Fitting a helical minibinder to a cupredoxin-like domain

A methionine stands out in one loop of our target, flanked by glycines, which have no side chains to crowd it. The target is a cupredoxin-like domain-containing protein from Actinomycetes, and the binder is a helical miniprotein of 85 residues. Every structure and every change in binding described here is a computed prediction, and none is a measurement.

Target sequence: MALELAGSPWAASRVAQTVGFSGAPADVAAATVVGGQQMAVITARTGSYSPENVQVRSGVPTTLVVQSVGAQGCVRSFVIRGEQKVLPVHGETRVELGVLQPGRLDYACGMGMYTGVITIV

Starting binder sequence: DEFSRKMKKFAMDFFDEVEKRVKSEKIQDIAIILLMKMYKKFKKEYENGKSLKEIAKDYIKNAKSKKYKLLYKIMKKHLKKHFLQ

Computed backbone of the complex, before any changes:
Amino acid sequence: MALELAGSPWAASRVAQTVGFSGAPADVAAATVVGGQQMAVITARTGSYSPENVQVRSGVPTTLVVQSVGAQGCVRSFVIRGEQKVLPVHGETRVELGVLQPGRLDYACGMGMYTGVITIV
Amino acid sequence: DEFSRKMKKFAMDFFDEVEKRVKSEKIQDIAIILLMKMYKKFKKEYENGKSLKEIAKDYIKNAKSKKYKLLYKIMKKHLKKHFLQ
């Protein structure tokens, strides 16, 4: 049944749709909470991380997903919590943030040229 | 500022050449790590009052690797271009 198929891939499709739709403004995007797990998505491209502000809930186990789309240069050196991760040119990097307390969590490229923030509410 | 502008141009040229000439994904990833280590040293020395030219000359003189000769060659080339020219 076609309607049943539309329901089954909802979570994966929702994440992709959220990333695509949150790319329009360089402002705040909201994370998705499914089954007690929180996922926040940003996109790394040459010269930027977007969106520049991602809002997440405190108290929920949180994964940051970095989607690399033709990422070259400094942006590939992703620094969060003082830890550097080398992003691929294309593909996905998952950063397990755990349960976060209210506040802010900054991320940047290794040279500090491109930045963003996770706002934890 | 001048540090950020020159460092950005250097990094862009360095990574562009590495991506074109180095086929090993592992070695390309090492290039990222190497450049970030260099950047941290440059930034610290610049904040301590050294000129960019002095820092680049010192780095070119002292940077060595038997294992990653090509990466160091590319890095020194672009350090000369962007900081000594």

That methionine is the target's M111, in a loop with G110, G112 and M113. The site also includes the loop residues Q72, G73 and G82, the helical residues C74 and R76, and the strand residues S77, V79, Q84 and V86.

The starting binder meets this surface with its first two helices. From helix 1, M7 and A11 rest against the target's M111, K8 against M113, F15 against G73 and E19 against Q72. From helix 2, D29 forms a salt bridge with the target's R76 and touches V86, I32 lies across R76, S77 and V86, M36 stretches between the strands and the methionine loop, and Y39 meets M111. Each step makes one change to the template, meaning the best design so far, and is judged against it.

We begin with M to F at position 7, in helix 1 of the starting design, where the methionine leans on the target's M111. The variant's affinity probably sinks below the template's. The prediction gives no reliable placement for it, so there are no new contacts to read. One possibility is that a rigid ring is harder to accommodate here than a flexible chain. M7 stays.

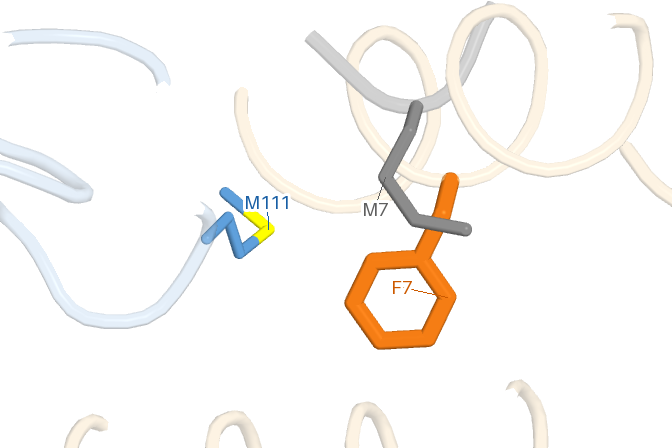
M to F at binder position 7 beside the target's M111, with the old side chain in gray, the new one in orange and target residues in blue. In every panel, a dashed line is a polar contact in that particular model; a bond that most other predictions lack is treated as absent in the text.

The next step is L to N at position 35, in helix 2, where the leucine only grazes the target's M111. In a word, the prediction is worse, and by a wide margin. Again the model cannot settle on a bound arrangement. Asparagine is polar and a poor helix former, so it may disturb a hydrophobic patch or the helix itself. Either way, a faint contact does not mean that a position is free to vary. L35 stays.

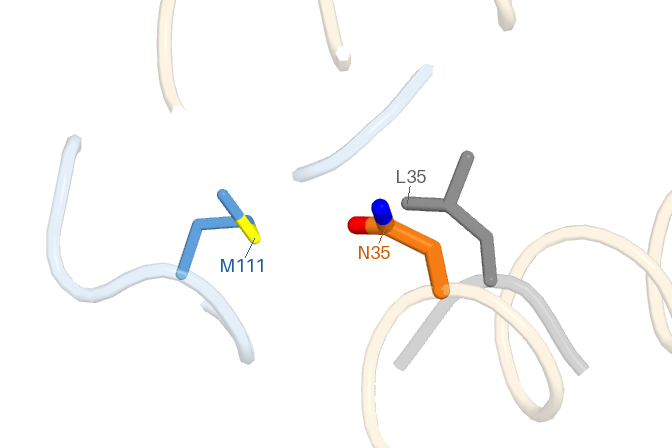
L to N at binder position 35, shown with the target's M111.

Now take M to Y at position 36, also in helix 2. The methionine touches the target's S77, Q84, G110 and M111. This variant should bind more tightly than the template, according to the prediction. The tyrosine keeps Q84 and G110, gives up S77 and M111, and reaches V79, while the binder's F15 gains a contact with the target's C74. A plausible reading is that the ring suits the mixed surface of a valine, a glutamine and a glycine, being broad and largely nonpolar with a polar tip. The design with Y36 becomes the template.

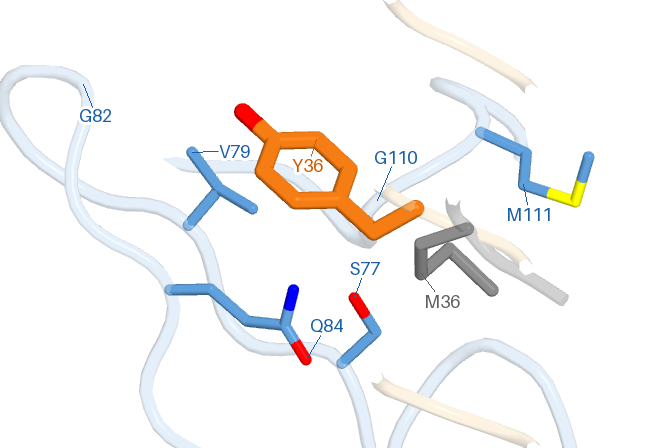
M to Y at binder position 36, among the target's S77, V79, G82, Q84, G110 and M111.

Back in helix 1, we change M to N at position 12. The methionine lies against the target's M113. Predicted affinity probably stays level with the template's. The asparagine only brushes M113, and since thinning the contact costs nothing evident, this pairing of methionines seems to contribute little. A tie does not replace the template, so M12 remains.

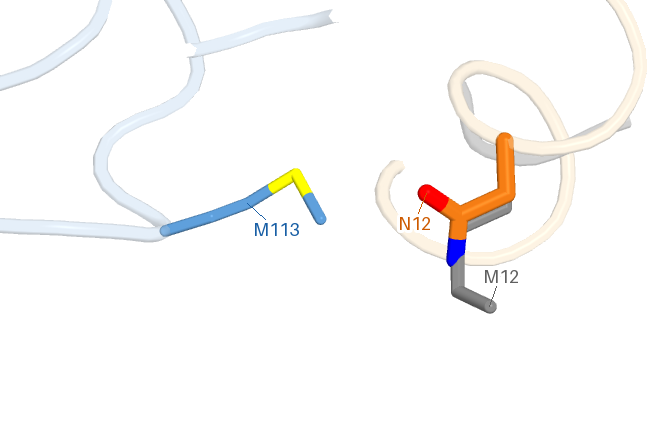
M to N at binder position 12, shown with the target's M113.

Further along that helix comes E to L at position 19, where the glutamate rests against the target's Q72. Summed up in a word, the computed result is worse. The leucine still contacts Q72, so the loss is not a matter of reach. More likely, a hydrocarbon side chain is a poorer neighbor than a carboxylate for the polar amide of a glutamine. E19 is kept.

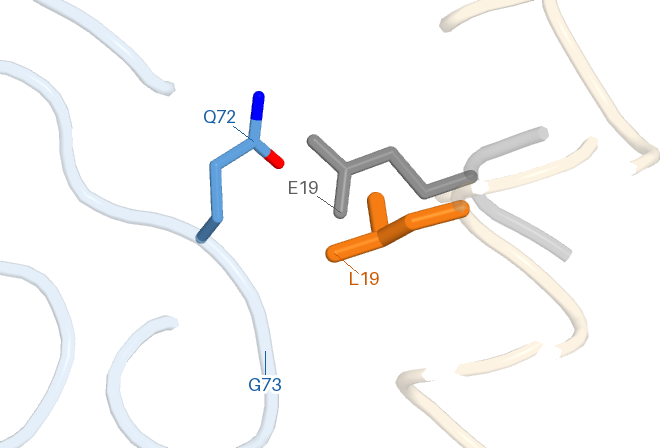
E to L at binder position 19, near the target's Q72 and G73.

One turn back, consider F to I at position 15. The phenylalanine covers the target's G73 and C74. The variant is expected to bind less tightly than the template. Isoleucine touches the same residues, so the list of partners does not explain the difference, but shape may. Glycine leaves its backbone exposed, and a flat ring can lie over it more closely than a branched chain can. F15 is kept.

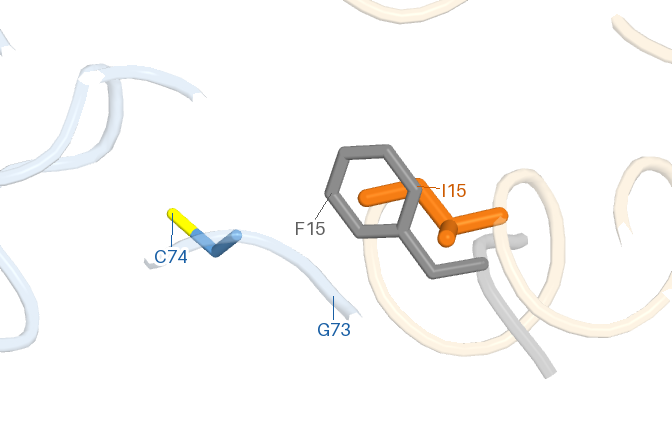
F to I at binder position 15, shown with the target's G73 and C74.

In helix 2 we try I to S at position 33, where the isoleucine meets the target's V86. The modelled affinity probably falls below the template's. Serine makes only glancing contact with Q84 and V86. It is small and polar, so it presumably covers less of the valine, and it may also support the helix less well. I33 stays.

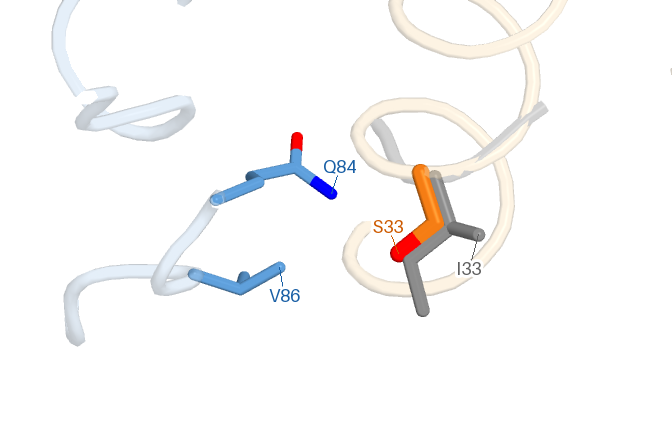
I to S at binder position 33, near the target's Q84 and V86.

The following step is H to Y at position 78, in helix 4, where the histidine has no lasting contact with the target. The one word for this prediction is neutral. The tyrosine finds no consistent partner either, which fits a position lying away from the interface. The template keeps H78.

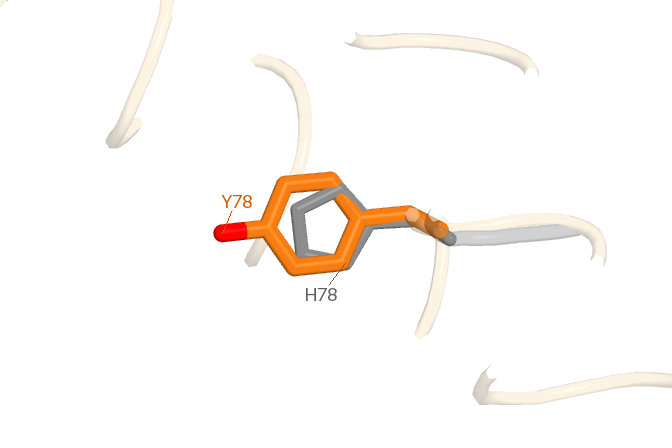
H to Y at binder position 78, with no target residue near enough to be drawn.

We return to helix 2 for Y to I at position 36. The tyrosine lies against the target's V79, Q84 and G110. By the prediction, this variant should bind far less tightly than the template. Isoleucine touches S77 and G110 but loses V79 and Q84. Hydrophobicity alone is evidently not enough here, and a short, branched side chain probably cannot span the surface that the ring covers. Y36 stays.

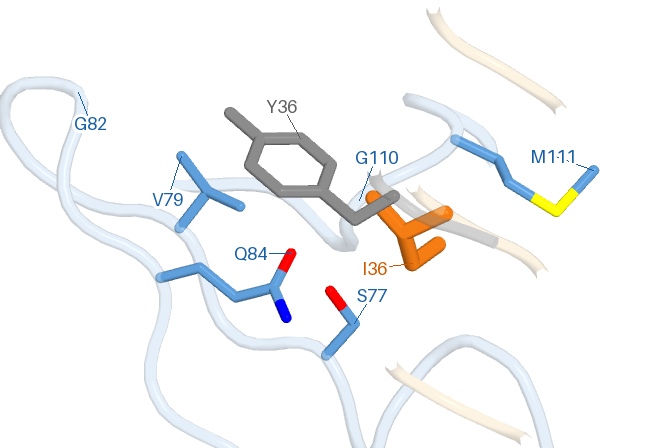
Y to I at binder position 36, among the target's S77, V79, G82, Q84, G110 and M111.

Next is E to M at position 19, again replacing the glutamate beside the target's Q72. The computed affinity probably drops below the template's. Methionine hardly reaches Q72. Leucine holds that contact and methionine mostly lets it go, yet both do worse, which suggests that the cause is what they share, the loss of a charged, polar group. E19 remains.

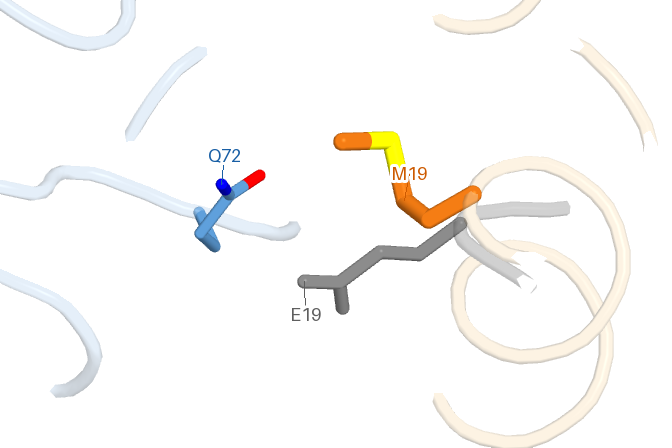
E to M at binder position 19, shown with the target's Q72.

Now we change L to M at position 35. In the current template the leucine sits against the target's M111. If I had to give the prediction one word, it would be better. Methionine also sits against M111, and new contacts appear elsewhere: the binder's F10 reaches M111, and the backbone of its I32 forms a hydrogen bond with the target's Q84. Unlike asparagine, methionine keeps this position nonpolar, and its unbranched chain may let both helices settle more closely onto the target. M35 joins Y36 in the template.

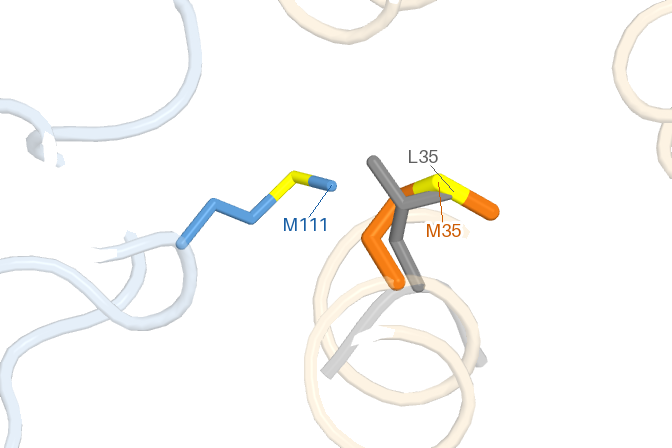
L to M at binder position 35, shown with the target's M111.

On this template we try E to D at position 19, shortening by one carbon the side chain that touches the target's Q72. The variant is predicted to bind about as well as the template. Aspartate only skims Q72 and G73. It keeps the negative charge that leucine and methionine lack, so we can infer that charge or polarity counts for more here than close packing. E19 is retained.

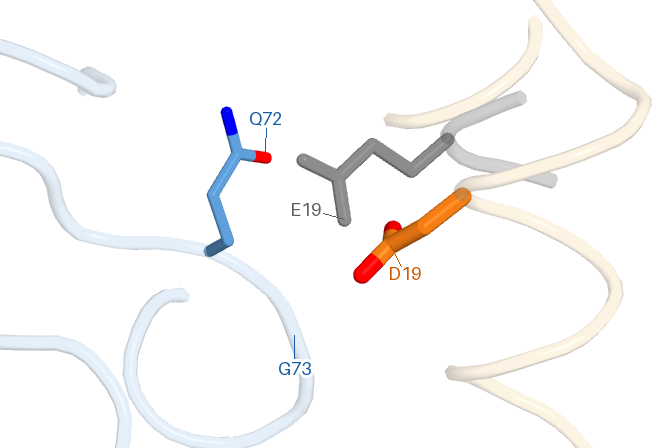
E to D at binder position 19, near the target's Q72 and G73.

Then comes F to W at position 15, where the phenylalanine lies over the target's G73 and C74. Predicted affinity probably rises above the template's. Tryptophan keeps those contacts and extends to M111, although the binder's I33 loses its contact with the target's V86. The larger ring system seems to bridge the G73 patch and the methionine loop, which agrees with the idea that a broad, flat surface suits this position. W15 enters the template alongside M35 and Y36.

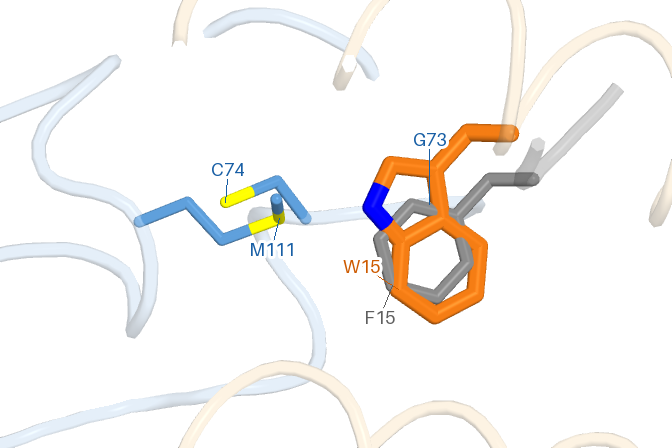
F to W at binder position 15, shown with the target's G73, C74 and M111.

Another step is Y to M at position 36, which puts the starting residue back in place of the tyrosine that touches the target's V79, Q84 and G110. In a word, the computed outcome is worse, and greatly so. Methionine returns to S77, Q84, G110 and M111 and misses V79. Helix 1 suffers too, as the binder's F10 loses M111, A11 loses M113 and W15 loses C74. Of the residues tried here, only tyrosine reaches V79, and it may help set the angle at which the whole binder sits. Y36 stays.

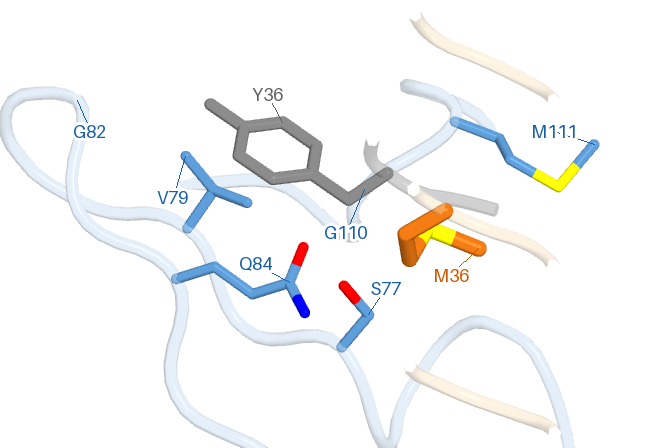
Y to M at binder position 36, among the target's S77, V79, G82, Q84, G110 and M111.

Now consider W to V at position 15. The tryptophan spans the target's G73, C74 and M111. This variant is expected to bind much less tightly than the template. Valine touches only G73. The binder's I33 regains V86, but F10 loses M111, A11 loses M113, and the hydrogen bond from the I32 backbone to Q84 disappears. Valine is probably too small to fill the space, so the binder shifts. Both branched residues tried here fare worse than the rings they replace, and W15 is kept.

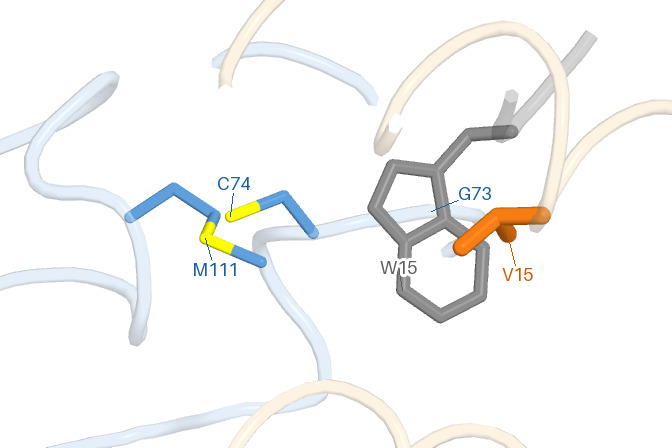
W to V at binder position 15, shown with the target's G73, C74 and M111.

We also try M to I at position 7, where the methionine by now makes only slight contact with the target's M111. The modelled affinity probably stays even with the template's. Isoleucine rests more fully against M111, but the binder's W15 loses its own contact there, so the gain and loss may cancel. This position seems to tolerate isoleucine better than phenylalanine, though the two are tested on different templates. M7 remains.

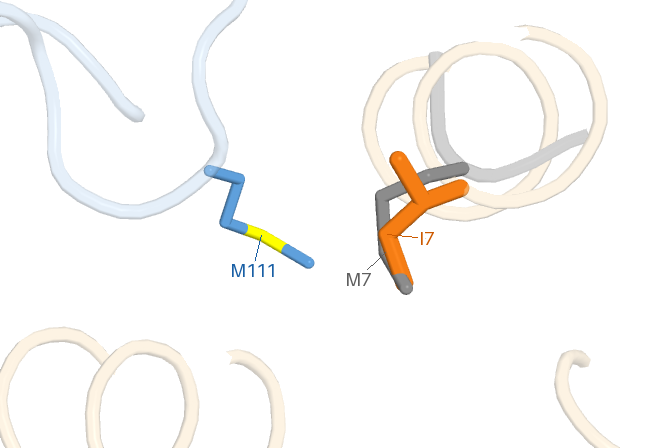
M to I at binder position 7, shown with the target's M111.

The best design overall carries three changes: F to W at position 15, L to M at position 35 and M to Y at position 36. It is predicted to bind far better than the starting design, and its interface is modelled with confidence.

Final binder sequence: DEFSRKMKKFAMDFWDEVEKRVKSEKIQDIAIILMYKMYKKFKKEYENGKSLKEIAKDYIKNAKSKKYKLLYKIMKKHLKKHFLQ

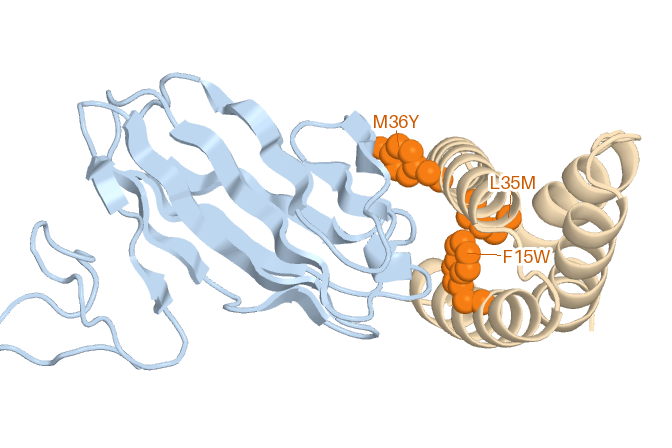
The whole final complex, with the target in pale blue, the binder in pale orange and the side chains that differ from the start as orange spheres.

What does this target want from a binder? The predictions favor surrounding its M111 with nonpolar and aromatic side chains, here the binder's F10, A11, W15, M35 and Y39. They favor a large, flat ring at position 15, best of all tryptophan, over the target's G73 and C74, and a tyrosine at position 36 against V79, Q84 and G110. At position 35 they prefer flexible methionine, at 33 isoleucine over serine, and at 19 an acidic residue near Q72. The binder's D29 keeps its salt bridge to R76, and I32 lies across R76, S77 and V86 with a backbone hydrogen bond to Q84, but neither position is varied, so their importance is untested. Positions 12 and 78 tolerate the changes tried.

The predictions argue against branched aliphatic residues at position 15, isoleucine or methionine at 36, asparagine at 35, nonpolar replacements at 19 and phenylalanine at 7. The largest predicted losses come from giving up the rings at 15 and 36 or the nonpolar side chain at 35, so those are the features to protect first.